User: The target is a Rap1a immunity protein domain-containing protein from Gammaproteobacteria, and the binder is a nanobody.

Target: MKYFMLLATLLASFGAQALSKQNTQEFYEQMSKHSLCAAAATYTNNDSASNEITNYMYEKLDFYANGEYLSNTKRGFMVGYSVGMSQAVFGQLYKQQGEPKGIAIKDFAKMAWGKMCTNLEL

Starting design: QVQLVESGGGSVQAGGSLRLSCAASGYTSSIFAIGWFRQAPGKEREGVAALGMLGGTTYYADSVKGRFTVSLDNAKNTVYLQMNSLKPEDTALYYCAATDRVILPILRPEDYGYWGQGTQVTVSA

This is the structural model for those sequences.
Amino acid sequence: MKYFMLLATLLASFGAQALSKQNTQEFYEQMSKHSLCAAAATYTNNDSASNEITNYMYEKLDFYANGEYLSNTKRGFMVGYSVGMSQAVFGQLYKQQGEPKGIAIKDFAKMAWGKMCTNLEL
Amino acid sequence: QVQLVESGGGSVQAGGSLRLSCAASGYTSSIFAIGWFRQAPGKEREGVAALGMLGGTTYYADSVKGRFTVSLDNAKNTVYLQMNSLKPEDTALYYCAATDRVILPILRPEDYGYWGQGTQVTVSA
Repeated sequence: MKYFMLLATLLASFGAQALSKQNTQEFYEQMSKHSLCAAAATYTNNDSASNEITNYMYEKLDFYANGEYLSNTKRGFMVGYSVGMSQAVFGQLYKQQGEPKGIAIKDFAKMAWGKMCTNLEL
Repeated sequence: QVQLVESGGGSVQAGGSLRLSCAASGYTSSIFAIGWFRQAPGKEREGVAALGMLGGTTYYADSVKGRFTVSLDNAKNTVYLQMNSLKPEDTALYYCAATDRVILPILRPEDYGYWGQGTQVTVSA
């Protein structure tokens, strides 16, 4: 009885944590272009575009809740995770393609914006 | 709607070469990558090579590095896969695919949303 209740509590906790983690990953995968474009806007000091893109992402969060309650902390984490992952992807692309050619990161961000972000849905 | 049409498949003896073509048309949104994938009988679809549209980076599966080359002809909107030193293990149905998702690694089939119908490559011993 005691170990069954403890095991049931642990399994329920793992299930909720797994669903929450899946929601975060799914949100990032669907918002990855938006997150890249927010990163590119940041590197070019375009706070207006960066804020507009992240506000759009906040509006989309509830489509990825899958029945989970999204606290303000969880909502901030999901968006922050997506932006953080895309900053890492942007940095990796820059190291591979921009930095060896002597391109400044700001100019690489302008190129990325022109190629990926001009028709972004907002 | 993005449309992808593969061509250039066929039969060749081991050690031979083939060049696959992927003609892309109809896009109305920015594409992050175009890739080549293959599926052998009884196996899951796997990434072979890809071209990142941001900066032109090429990516290869370890099994094809040094033998296969992906390239782009912008004038024809065509991506090529040059396959050299072909082995019987390269026998598969080859697909061209495109994605607008900005995710690495770039060779994961689940990240690609636009697919061609495939072209068969057969390499005999």

How does the nanobody sit?

Model: It lies against the target's helices. In CDR1, S30 makes a backbone hydrogen bond with target K33, and F32 rests on target L93 and M116. In CDR2, L54 meets target A112 and K115, while T57 and Y59 hydrogen-bond to target Q97 and Q96, respectively. In CDR3, V102 lies against target S32, K33 and L36, I103 against target Y28 and E29, and L104 against target V89 and Q92.

Numbering is sequential along each chain, with no antibody scheme. All structures and binding effects here are computed, not measured.

User: Binder I31 grazes target M116, R108 grazes target E29, and L104 contacts target V89 and Q92. Is binding lower or higher after I31V/L104I/R108V?

Model: Much lower, by prediction, so the starting design stays. No reliable pose emerges to show why. Altered branching at binder position 104 or loss of positive charge near target E29 could contribute.

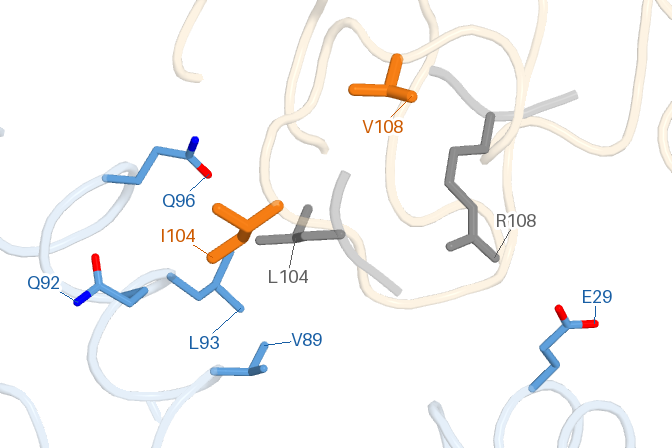
L104I and R108V near target E29, V89 and Q92, with old side chains gray, new ones orange and target residues blue. Here and below, any dashes link polar atoms that lie close in one sampled model; a bond that most other predictions lack is treated as absent in the text.

User: Binder G52 has no lasting target contact. What does G52S do to affinity?

Model: It raises predicted affinity, making this the best design so far and the base for further mutations. The serine hydrogen-bonds to target Q97. Binder Y59 gains a bond to that glutamine too, while binder T57 loses its own. A small hydroxyl probably suits the glutamine amide, which both donates and accepts hydrogen bonds.

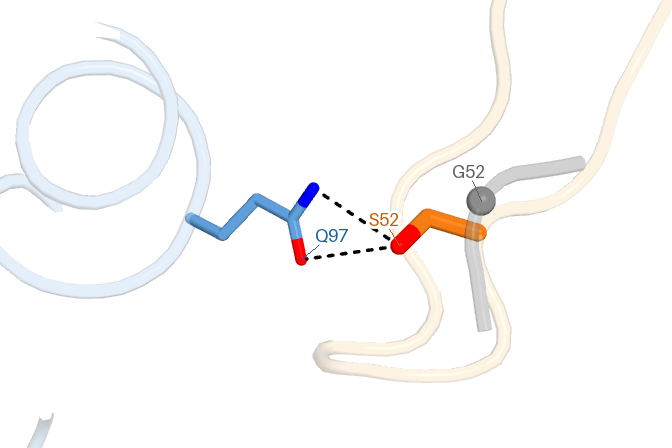
G52S beside target Q97.

User: Binder F32 rests on target L93. What is the expected affinity change for F32W?

Model: A large predicted decrease, so F32 stays. The variant cannot be placed with confidence, but the larger indole may not fit where the phenyl ring meets the target leucine.

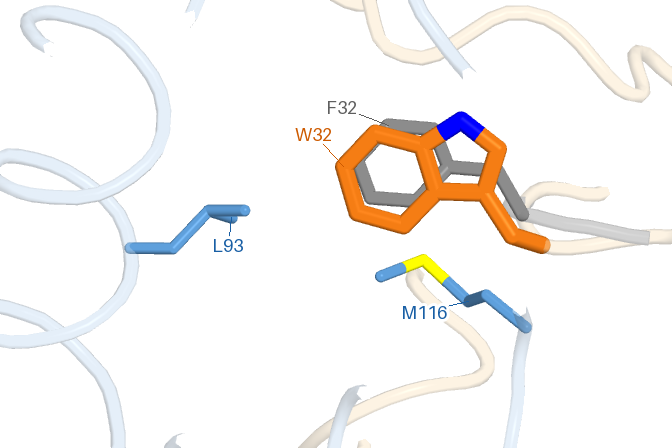
F32W with target L93 and M116.

User: Binder S30 contacts target K33, S52 bonds to target Q97, and I103 meets target E29 and S32. Does S30G/S52R/I103L still hold on as well as before?

Model: No, it is predicted to hold on far less well, and its placement is uncertain. A long arginine may be unable to reproduce the serine's short hydrogen bond, though either other mutation could be responsible.

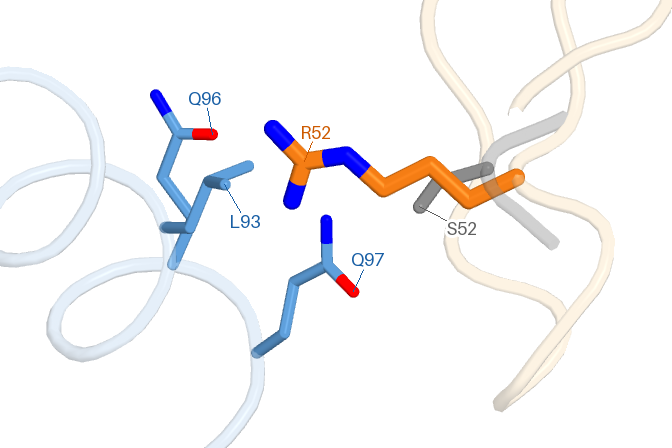
S52R laid onto the earlier design's pose, near target L93, Q96 and Q97.

User: Binder R101 only brushes target E29, Q30 and S32. Hypothetically, would R101I make binding worse or better?

Model: Worse, in the prediction, so R101 stays. The isoleucine settles against target E29 and binder V102 gains contacts, but binder S52 and G55 lose hydrogen bonds to target Q97. The nanobody may shift toward its CDR3 contacts at the expense of CDR2, and a hydrocarbon offers the glutamate no countercharge.

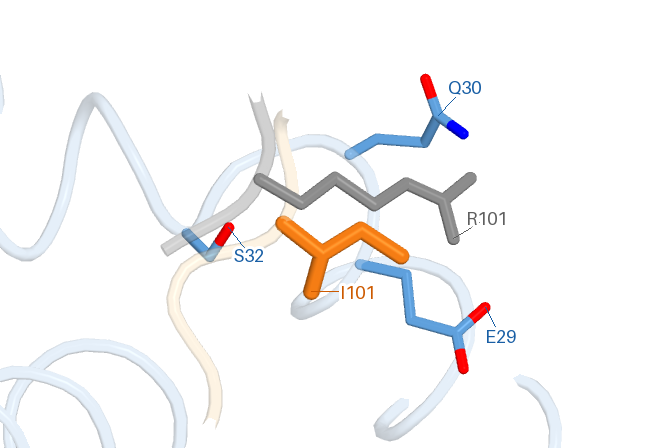
R101I with target E29, Q30 and S32.

User: Binder D100 lightly touches target K33. Is binding lower or higher after D100Q?

Model: Predicted binding is much lower, with no dependable pose. The aspartate's negative charge may matter near the lysine despite the light contact, or the residue may help shape CDR3.

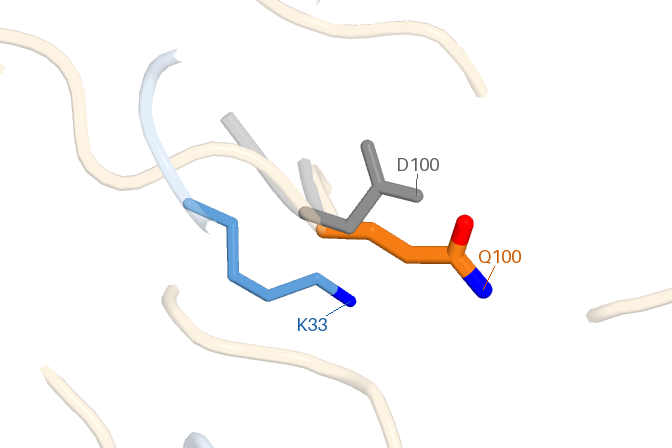
D100Q overlaid on the earlier design's pose, beside target K33.

User: What does F32H do to affinity, given that the binder's phenylalanine leans on target L93?

Model: It sharply reduces predicted affinity, and the binding geometry is unresolved. Histidine is smaller and more polar, probably a poor partner for leucine. Together with F32W, this suggests that an aromatic ring alone is not enough.

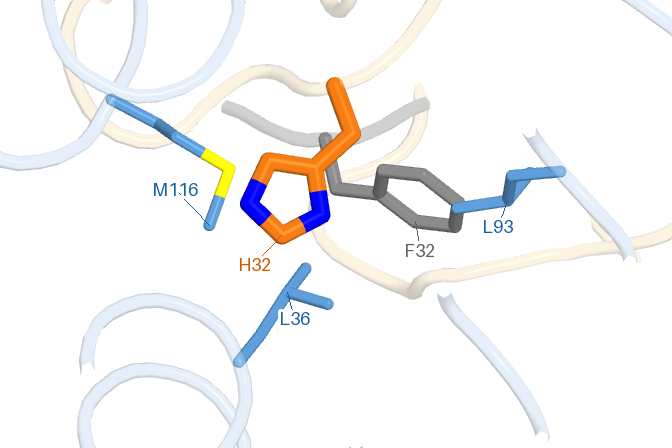
F32H with target L36, L93 and M116.

User: Binder S30 sits against target K33. What is the expected affinity change for S30R?

Model: A steep predicted decrease. There is no trustworthy pose to inspect, but a bulky, positive side chain beside the target lysine could bring both crowding and repulsion.

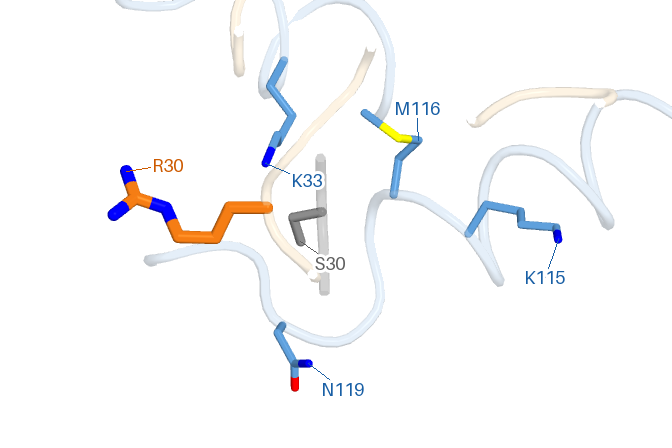
S30R with target K33, K115, M116 and N119.

User: Binder F32 contacts target L93, G56 skims target Q97, and R101 skims target E29, Q30 and S32. Does F32A/G56S/R101K hold on as well as before?

Model: No, its modelled hold is far weaker, with no clear placement. Losing the phenyl ring is a plausible cause given the other F32 variants, although these mutations are not separated. The best design so far still carries only G52S.

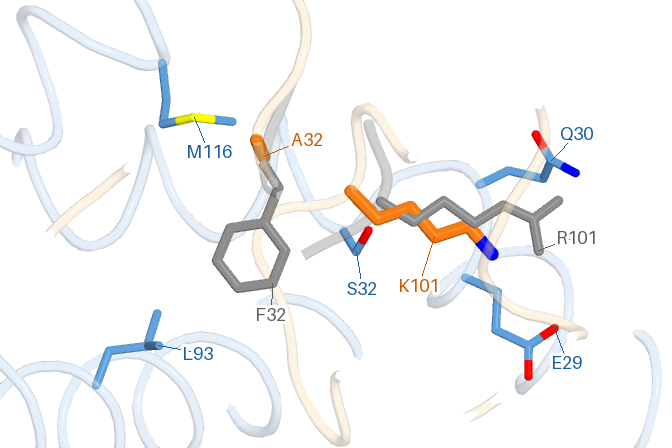
R101K and F32A laid onto the earlier design's pose, with target E29, Q30, S32, L93 and M116.

User: Binder S29 hydrogen-bonds to target N119, I106 has no stable contact, and D111 lies near the similarly charged target E29. Would S29T/I106P/D111N make binding worse or better?

Model: Better, by prediction, and all three join G52S in the best design so far. T29 only grazes target K115, T118 and N119, P106 makes no lasting contact, and N111 brushes target E29. Binder T57 regains its hydrogen bond to target Q97, while binder G55 and Y59 lose theirs. Asparagine may relieve charge repulsion and proline may stiffen CDR3, but no single mutation can take the credit.

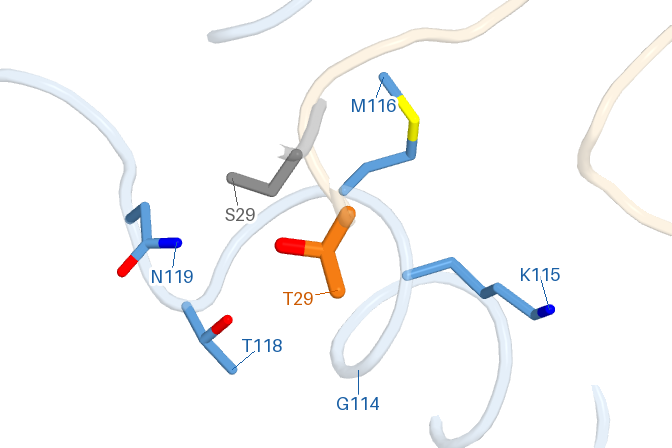
S29T near target K115, T118 and N119.

User: Binder R101 now lies against target E29 and hydrogen-bonds to target Q30. Is binding lower or higher after R101P?

Model: Far lower in the prediction, which yields no convincing complex. Proline removes the charge and hydrogen-bond donors, and its ring may distort the backbone leading into the binder's V102, I103 and L104.

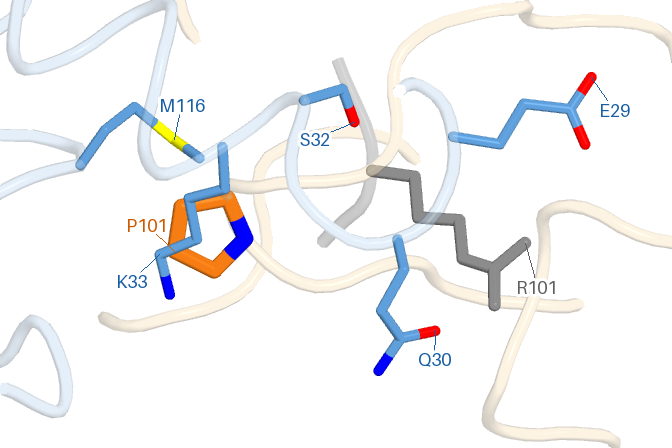
R101P overlaid on the earlier design's pose, near target E29, Q30 and K33.

User: Binder G55 makes only glancing contact with target Q97. What does G55A do to affinity?

Model: It raises computed affinity, so G55A joins the best design so far. The alanine nestles against target Q97 and makes a backbone hydrogen bond with target K101. Binder L54 gains contact with target F108 and a backbone bond with target K115, and binder Y59 bonds to target Q97 again.

The methyl probably fills a small gap and seats CDR2 more snugly. That apparently outweighs losing binder R101's bond to target Q30 and binder L104's contact with target V89.

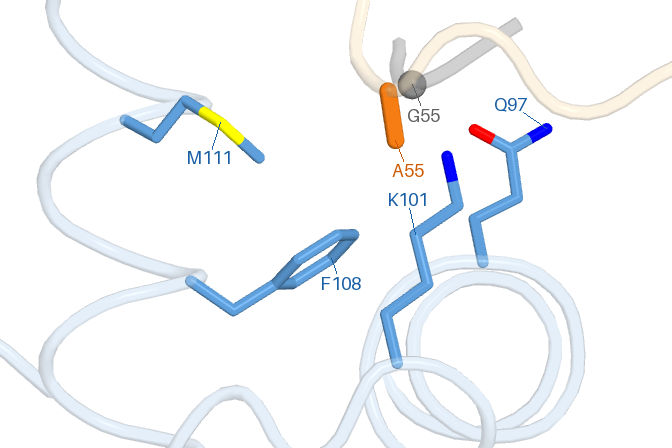
G55A with target Q97, K101, F108 and M111.

User: Binder S52 bonds to target Q97, D100 contacts target K33, and L54 sits among target L93, F108, M111, A112 and K115. What affinity change is expected for S52A/L54I/D100L?

Model: A large predicted decrease. A52 still touches target Q97 but loses the hydrogen bond. I54 gains target M116 while giving up target L93 and K115, including the backbone bond, and L100 has no persistent contact. Lost polar pairings and altered branching may all contribute.

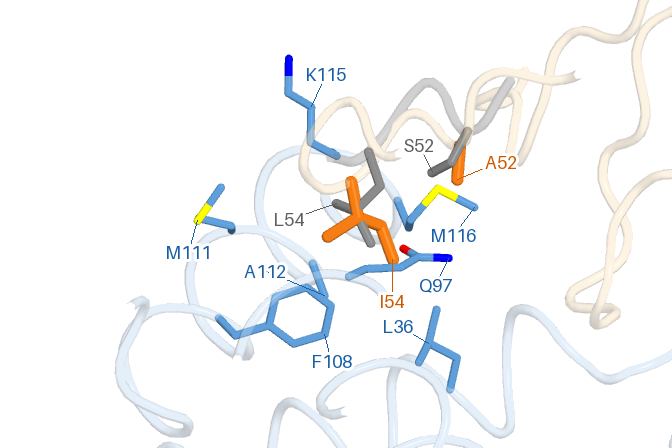
L54I and S52A near target Q97, F108, M111, A112, K115 and M116.

User: Binder S30 has a backbone bond with target K33, F32 meets target L93 and M116, and I103 meets target Y28 and E29. Does S30M/F32K/I103H hold on as well as before?

Model: No, it is expected to hold on much less well, and no pose is well supported. Putting a charged lysine against a hydrophobic patch is one likely cost, though the other mutations may also hurt.

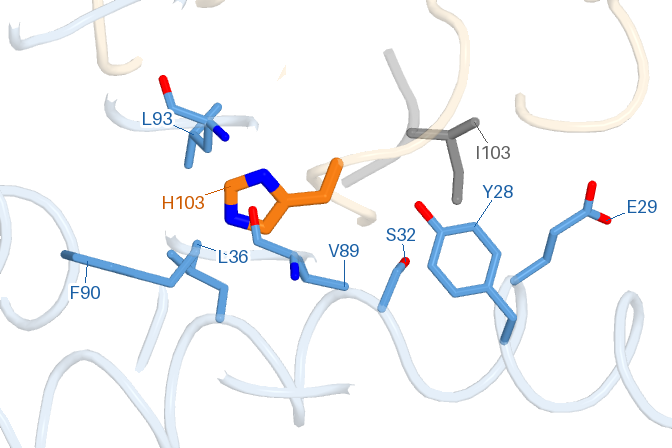
I103H laid onto the earlier design's pose, near target Y28, E29 and S32.

User: Binder V102 is tucked against target S32, K33, L36 and L93, with a backbone bond to that serine. Would V102L make binding worse or better?

Model: Much worse, by prediction. Its contacts cannot be assigned reliably. Leucine is also hydrophobic, so the trouble is probably shape: it reaches farther and lacks valine's branch next to the backbone.

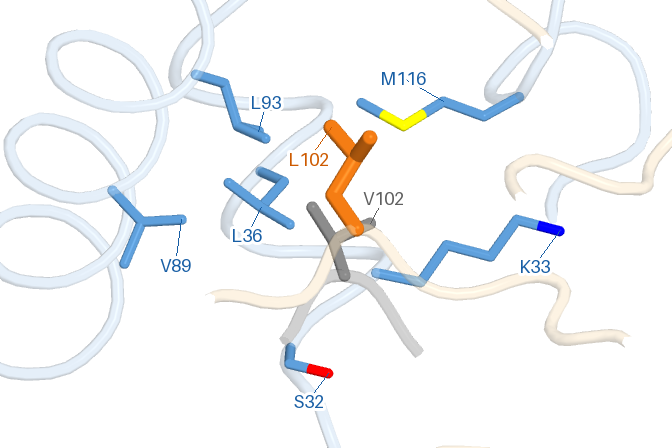
V102L among target S32, K33, L36 and L93.

User: Binder A55 touches target Q97 and has a backbone bond with target K101. Is binding lower or higher after A55W?

Model: Modelled binding is much lower, so A55 stays. Tryptophan reaches target Q97, F108 and M111, but the backbone bond disappears. Binder L54 loses target L93 and F108, and binder F32 loses target M116. There seems to be room for a methyl, whereas an indole displaces its neighbors.

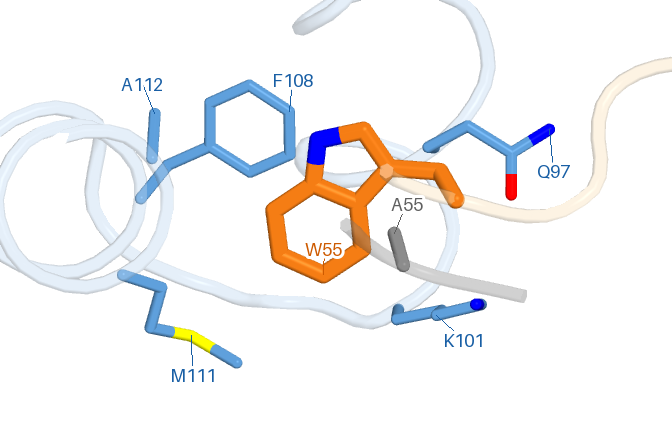
A55W near target Q97, K101, F108 and M111.

User: Binder L104 lies along target Q92, L93 and Q96. What does L104W do to affinity?

Model: It reduces predicted affinity. Tryptophan keeps only the contact with target Q96, and binder Y59 loses its hydrogen bonds to target Q96 and Q97. The broad ring probably fits the helix less well and disturbs the adjacent polar contacts.

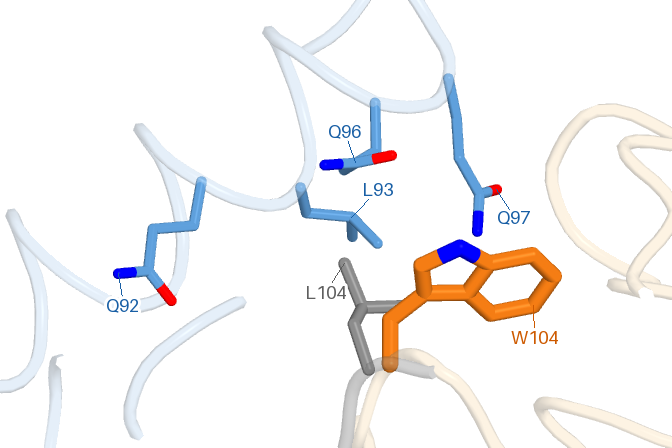
L104W with target Q92, L93, Q96 and Q97.

User: Binder V102 still contacts target S32, K33, L36 and L93. What is the expected affinity change for V102Q?

Model: A large predicted decrease, without a credible pose. Glutamine is longer and polar, likely a poor match for the target leucines. As with V102L, the site appears to prefer a compact side chain.

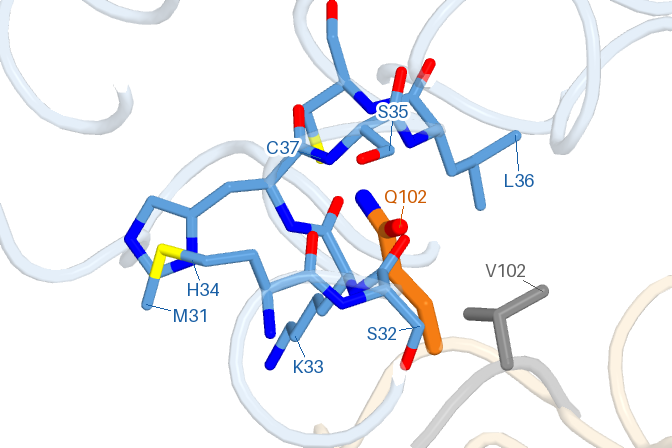
V102Q overlaid on the earlier design's pose, near target S32, K33 and L36.

User: Which design comes out best overall?

Model: The one carrying S29T/G52S/G55A/I106P/D111N. It is predicted to bind far better than the start, with a confidently modelled interface.

Final design: QVQLVESGGGSVQAGGSLRLSCAASGYTTSIFAIGWFRQAPGKEREGVAALSMLAGTTYYADSVKGRFTVSLDNAKNTVYLQMNSLKPEDTALYYCAATDRVILPPLRPENYGYWGQGTQVTVSA

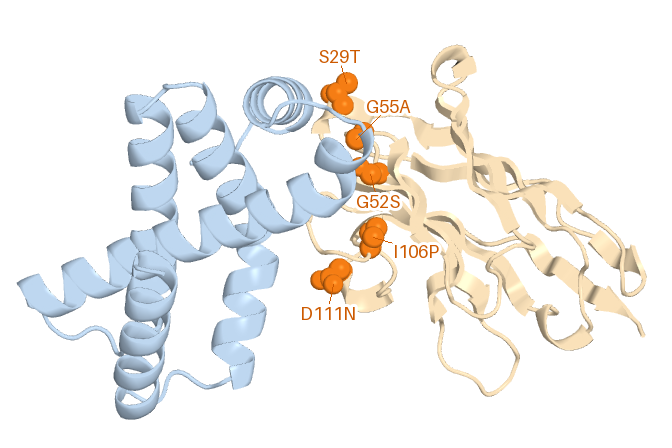
The final complex, with the target pale blue, the binder pale orange and side chains that differ from the start as orange spheres.

User: What does this target want from a binder?

Model: The predictions favor closely fitted hydrophobic side chains around target L93. Binder F32, L54, V102 and L104 all touch it, with L54 also reaching target F108, M111 and A112. Binder I103 extends the interface to target Y28 and E29.

Beside target Q97, they favor small binder residues: serine at 52 for a hydrogen bond and alanine at 55 for packing, with Y59 bonding to target Q96 and Q97. They also favor complementary charge. In the final model, binder R101 and R108 form salt bridges with target E29, binder position 111 is neutral, and binder D100 sits against target K33, which also makes a backbone bond with binder S30.

The predictions argue against replacing binder F32, lengthening V102, putting tryptophan at 55 or 104, placing arginine at 30, or removing the charge at 100 or 101.